# Substitutions in a minibinder against phosphopantetheine adenylyltransferase

The binder covers a surface of phosphopantetheine adenylyltransferase where a methionine-rich helix lies beside glycine-containing loops and strands. The 79-residue minibinder meets it mainly through helices 3 and 4. All structures and effects on binding are computed rather than measured.

Target sequence: MTKLVGFYPGSFDPLTNGHLDVIERACKLVDTLVVAVGINAGKKTPLFAHSDRLEILEQVLGPVGKRTDTEFKIVDFSGLMVNAAREHGAKLIIRGLRDTTDYNYEMQMVGMNAQMAPDLQTVFLPSSPPVRHISATLVRQIAEMGGDISAFVPQIVLKALKSK

Starting binder sequence: MSMKDFFTDDEIKMLMSYLENGDFDGILEFLKKNIGDKLSIDEMKQFIKVLKRLPPEQGLKFIPAFFLQVDIYYIRGSH

In silico complex, binder last:
Amino acid sequence: MTKLVGFYPGSFDPLTNGHLDVIERACKLVDTLVVAVGINAGKKTPLFAHSDRLEILEQVLGPVGKRTDTEFKIVDFSGLMVNAAREHGAKLIIRGLRDTTDYNYEMQMVGMNAQMAPDLQTVFLPSSPPVRHISATLVRQIAEMGGDISAFVPQIVLKALKSK
Amino acid sequence: MSMKDFFTDDEIKMLMSYLENGDFDGILEFLKKNIGDKLSIDEMKQFIKVLKRLPPEQGLKFIPAFFLQVDIYYIRGSH
Repeated sequence: MTKLVGFYPGSFDPLTNGHLDVIERACKLVDTLVVAVGINAGKKTPLFAHSDRLEILEQVLGPVGKRTDTEFKIVDFSGLMVNAAREHGAKLIIRGLRDTTDYNYEMQMVGMNAQMAPDLQTVFLPSSPPVRHISATLVRQIAEMGGDISAFVPQIVLKALKSK
Repeated sequence: MSMKDFFTDDEIKMLMSYLENGDFDGILEFLKKNIGDKLSIDEMKQFIKVLKRLPPEQGLKFIPAFFLQVDIYYIRGSH
């Protein structure tokens, strides 16, 4: 039986409840979900080191894997997402959509990616209403100001922040 | 998100001129200067092959999307 593999790329800095919403709903679509953490090469100051982001994902997705039939693979990648998706045998690229701003630039990216890799299909998963306002950028900004992010992230992310 | 989030008006005019004239070496040099530390030359050429197949107006729209994809690791923590 041929397994359907999905590729979900992001920086996951930090992992948010919005990301979890997408991941859990993607489990209904694929046999294997490759959750791929992009390697930052720039000068941005991340909230979590790359290795910490991988560890957080392992801890959060372990329980999710136990309650779904979906296998998770947590990887890093660099370069174009279409090349990384192919490298991991994916047929689907999973993207979350929060609002019309996301939609506009996601549609251009889909068009470009379809031209580069016609064998890959992009699937958009609209954010569920309770998490639609959550972005990792907003969460980082709140955390930098000393604000409370407990409503936006899994408990493991909060614990990881406190031990920094 | 618009072209102006990534490029000046002069850069937009330059890129359109490169596309209209088929100056894909000019486009490659622009990519190398601005994102060469994030992608390989082969990946830039992969994108250039797409641009060669498109009318200039459509190709111009894809350039910001290409830059956005490269910047995904800086600005797209929610995706």

Substitutions are always in the binder. Each variant is made from, and compared with, the best design so far, called the parent.

1. Glu43Ile/Ser78Asn alters a helix 3 glutamate that hydrogen-bonds to target Asn83 and the Leu80 backbone, and a loop serine that grazes target His19 and Ala136. Predicted affinity is lower. No reliable pose emerges, but isoleucine's inability to form side-chain hydrogen bonds may contribute.

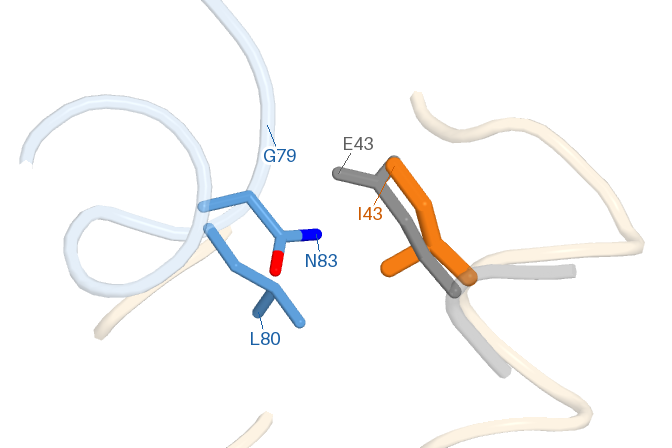
Glu43Ile near target Gly79, Leu80 and Asn83, with the old side chain gray, the new one orange and the target blue. Each close-up shows one of several predicted models, with close polar atoms joined by dashes; the text follows the consensus of the predictions, so the two can differ.

2. Lys38Tyr replaces a loop lysine in marginal contact with target Gly79. The variant is predicted to bind more tightly and becomes the parent. Tyr38 rests against target Gly42, and the pose shifts, with binder Tyr73 gaining a hydrogen bond to target Arg95. A flat ring plausibly suits the exposed backbone of a glycine.

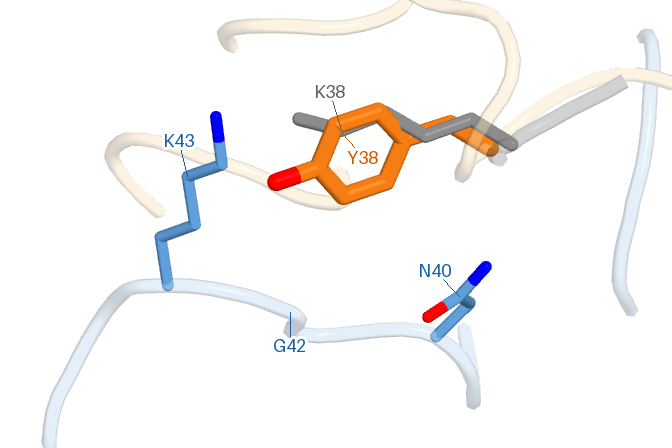
Lys38Tyr beside target Asn40, Gly42 and Lys43.

3. Pro64His/Tyr74Phe changes helix 4, where the proline brushes target Tyr105, and the tyrosine contacts target Gly38 and Ser78 and hydrogen-bonds to the Gly79 backbone. The pair is predicted to be beneficial and is kept. His64 stays peripheral, while Phe74 lies against target Gly38, Phe77, Ser78 and Gly79. Broader packing may help, but the two contributions are not separated.

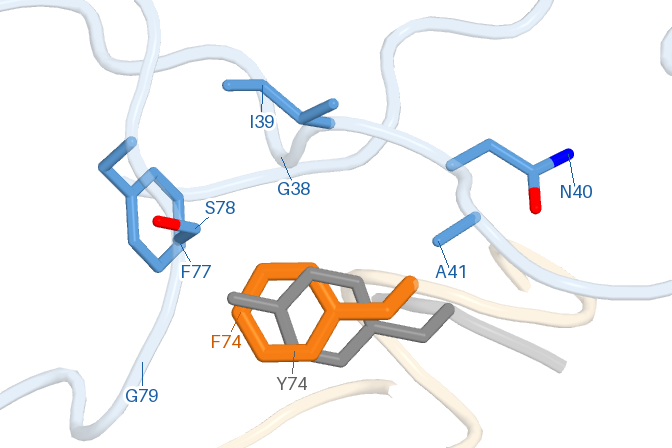
Tyr74Phe among target Gly38, Phe77, Ser78 and Gly79.

4. Gln69Glu puts a charge on a helix 4 residue that contacts target Met81 and Met112 and hydrogen-bonds to Asn113 and the Met81 backbone. Predicted affinity is much higher, and the substitution is carried forward. Glu69 keeps both bonds and adds no contacts. A carboxylate may accept these bonds more strongly than an amide does.

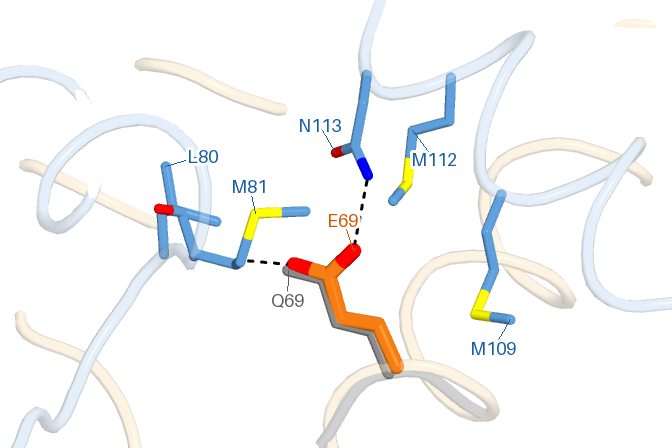
Gln69Glu with target Met81, Met112 and Asn113.

5. Tyr73Val shrinks a helix 4 residue nestled among target Pro9, Gly10, Phe77, Met81 and Arg95. This is predicted to diminish binding sharply. Valine reaches only Phe77 and loses the bond to Arg95, probably leaving the pocket underfilled.

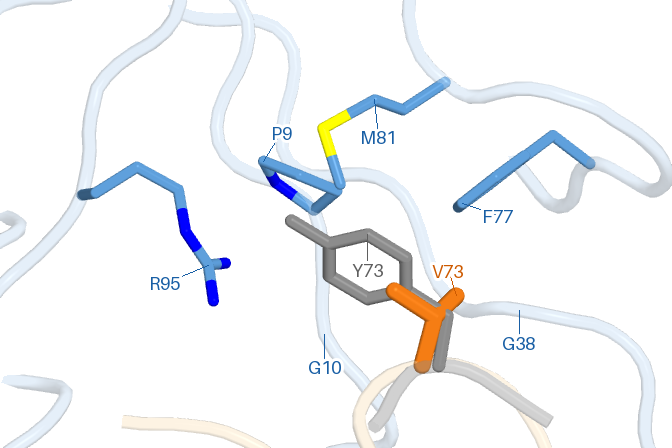
Tyr73Val among target Pro9, Gly10, Phe77, Met81 and Arg95.

6. Arg76Leu/Gly77Leu falls at the end of helix 4, where the arginine's backbone bonds to target Arg140 and the glycine skims target Ser11, Ala136, Thr137 and Arg140. The pair is predicted to be neutral, so the parent stands. Leu76 only grazes target Lys44 and Leu77 finds no lasting partner, so the added hydrophobic surface appears unused.

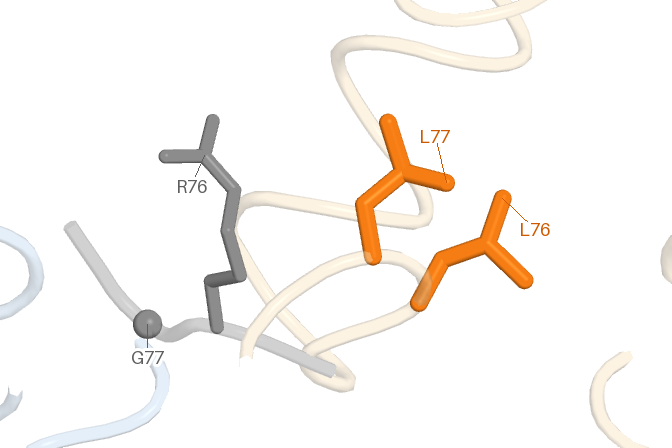
Arg76Leu/Gly77Leu, with the parent overlaid on the variant's pose.

7. Asp37Ile/Tyr38Ile changes adjacent loop residues. The aspartate lightly touches target Ala41, while the tyrosine covers target Ala41 and Gly42 and shares a backbone hydrogen bond with Gly79. The variant is predicted to bind far more weakly. It cannot be placed with confidence; loss of the ring or strain from two β-branched residues could be responsible.

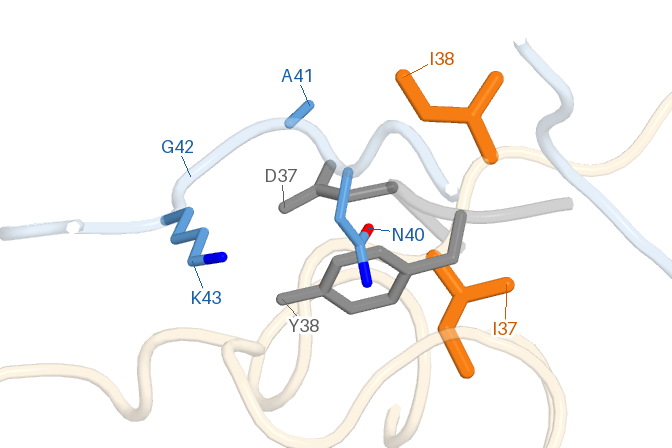
Asp37Ile/Tyr38Ile beside target Asn40, Ala41, Gly42 and Lys43.

8. Gln46Arg lengthens a helix 3 residue that touches target Leu80 and hydrogen-bonds to Asn83. Predicted affinity is lower. Arginine keeps that bond and reaches target Met116, but also approaches target Arg86, where repulsion probably outweighs the gain.

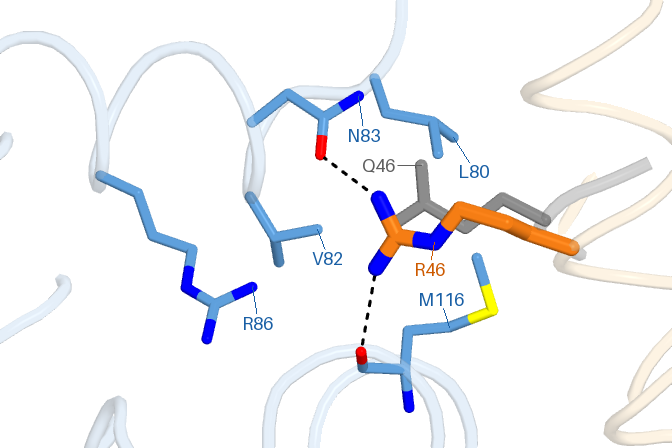
Gln46Arg with target Leu80, Asn83, Arg86 and Met116.

9. Val50Asn/Tyr73Asp replaces a helix 3 valine lying against target Gln115 and Met116, along with the tyrosine in the pocket by target Pro9. The pair is predicted to be strongly deleterious. In a shifted pose, Asn50 retains both neighbors and Asp73 forms a salt bridge with target Arg140. The vacated pocket is a likely cause, as in variant 5, though Asn50 may contribute.

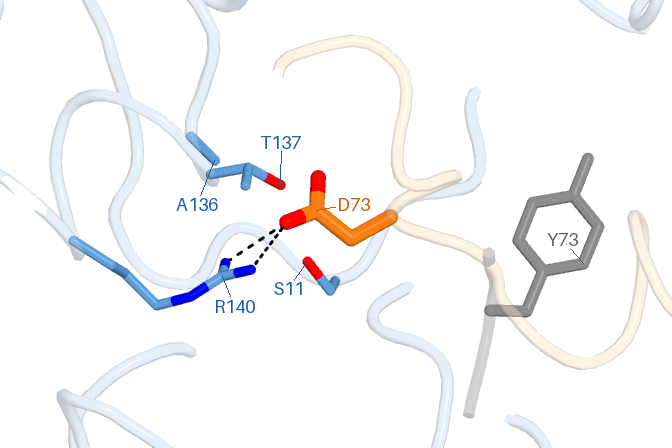
Tyr73Asp near target Ser11, Thr137 and Arg140, with the parent overlaid on the variant's pose.

10. Phe47Val/Phe67Tyr alters a helix 3 ring seated on target Met112 and Met116 and a helix 4 ring with no stable target contact. Together they are predicted to diminish binding. Val47 scarcely reaches target Leu80 and Met116, and Tyr67 remains off the interface. Reduced coverage of the methionines is the simplest interpretation, although an effect within the binder is possible.

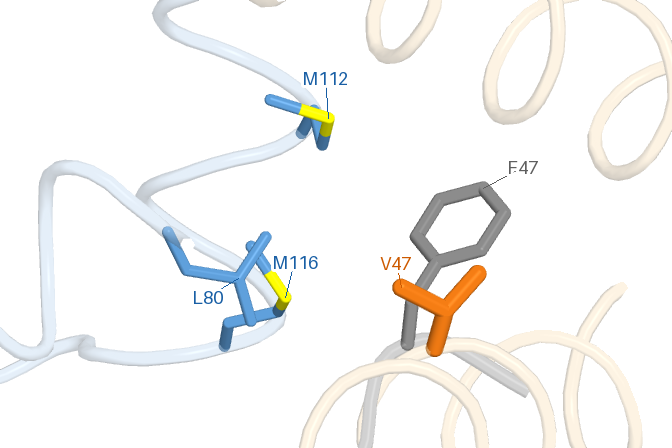
Phe47Val facing target Leu80, Met112 and Met116.

11. His64Ser shortens a helix 4 residue in slight contact with target Tyr105 and Gln108. The variant is predicted to bind more weakly. Serine makes no persistent contact, and binder Met1 and Glu43 lose hydrogen bonds to target Tyr105 and Asn83, respectively. The local contacts alone do not explain the result.

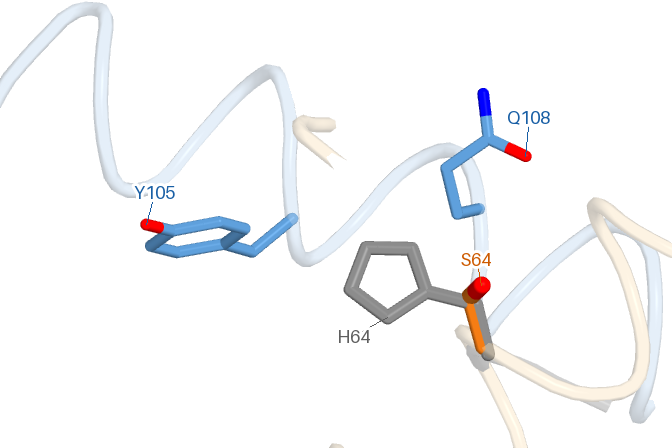
His64Ser beside target Tyr105 and Gln108.

12. Gln46Phe/Leu68Lys exchanges the glutamine bonded to target Asn83 and a helix 4 leucine resting on target Tyr105 and Met109. Predicted affinity is much lower. No dependable pose is available, so the cost could come from the lost hydrogen bond, a charge on a nonpolar patch, or both.

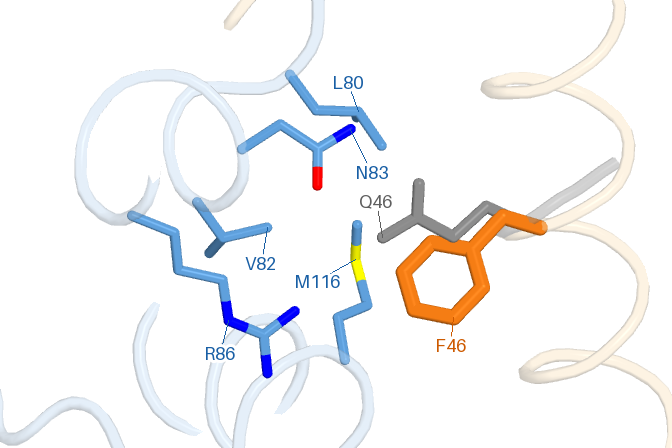
Gln46Phe near target Leu80, Asn83 and Arg86.

13. Phe74Tyr returns a hydroxyl to the ring contacting target Gly38, Phe77, Ser78 and Gly79. Predicted affinity is essentially unchanged, and the parent keeps Phe74. Tyr74 bonds to the backbones of target Gly42 and Gly79, while binder Tyr38 and Glu43 each lose a hydrogen bond, so the changes may cancel.

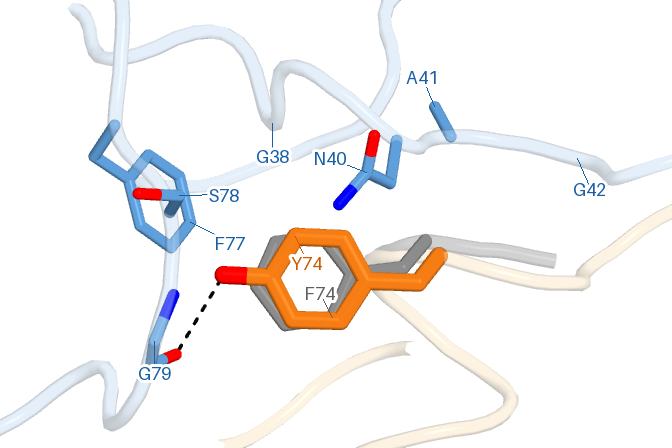
Phe74Tyr among target Gly38, Gly42, Phe77 and Gly79.

14. Glu43Arg reverses the charge of the residue that lies on target Gly79 and Leu80 and bonds to Asn83 and the Leu80 backbone. It is predicted to be highly deleterious. The pose is uncertain, but this result and variant 1 suggest that the site needs a hydrogen-bond acceptor, which neither replacement side chain supplies.

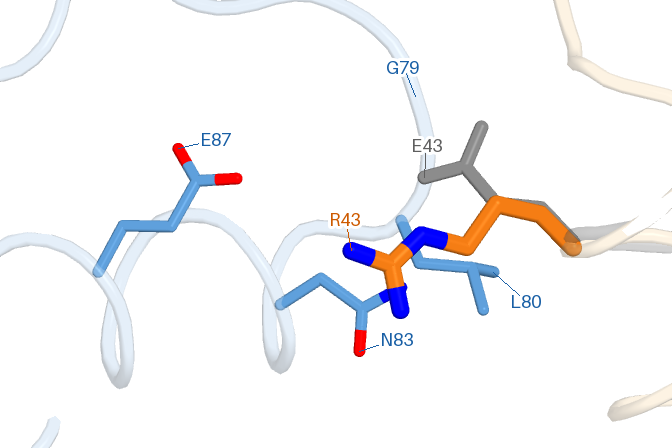
Glu43Arg with target Gly79, Leu80, Asn83 and Glu87.

15. Phe66Leu/Ser78Glu changes a helix 4 ring touching target Leu80 and Met112, and a tail serine that brushes target Arg98, Ser135 and Thr137. The pair is predicted to boost binding and is retained. Leu66 keeps the Met112 contact, while Glu78 forms a salt bridge with Arg98 and bonds to the side chain and backbone of Thr137. Anchoring the tail may explain the gain, though neither substitution is tested alone.

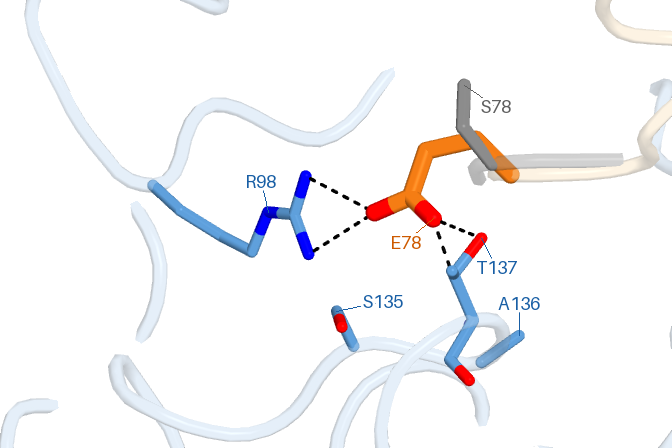
Ser78Glu beside target Arg98, Ser135, Ala136 and Thr137.

Variant 15 is the best design overall, with a predicted affinity far higher than that of the start. It carries Lys38Tyr/Pro64His/Phe66Leu/Gln69Glu/Tyr74Phe/Ser78Glu.

Final binder sequence: MSMKDFFTDDEIKMLMSYLENGDFDGILEFLKKNIGDYLSIDEMKQFIKVLKRLPPEQGLKFIHALFLEVDIYFIRGEH

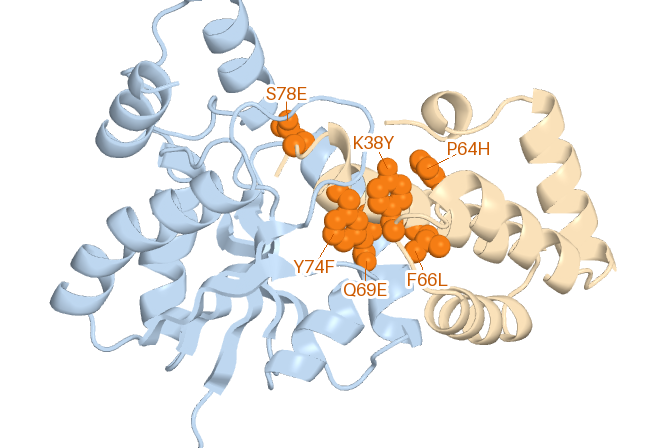
The final complex, with the target pale blue, the binder pale orange and side chains that differ from the start as orange spheres.

The predictions favor a hydrophobic face supported by well-placed carboxylates. Binder Glu69, which gives the largest predicted gain, and Glu43 hydrogen-bond to the target's Leu80–Met81 backbone and nearby asparagines, and binder Glu78 may add an anchor at target Arg98. Nonpolar side chains at binder positions 47, 50, 62, 65, 66 and 68 cover the target helix bearing Met109, Met112 and Met116.

Aromatic residues are favored alongside this face: tyrosine at binder position 73 for the pocket, tyrosine at 38 against the target loop, and either phenylalanine or tyrosine at 74. At position 64, histidine is preferred to serine. The predictions argue against small residues at 73 and arginine at 43 or 46. Less certainly, since these come from paired substitutions, they also disfavor shrinking Phe47, placing lysine at 68, or putting isoleucines at 37 and 38.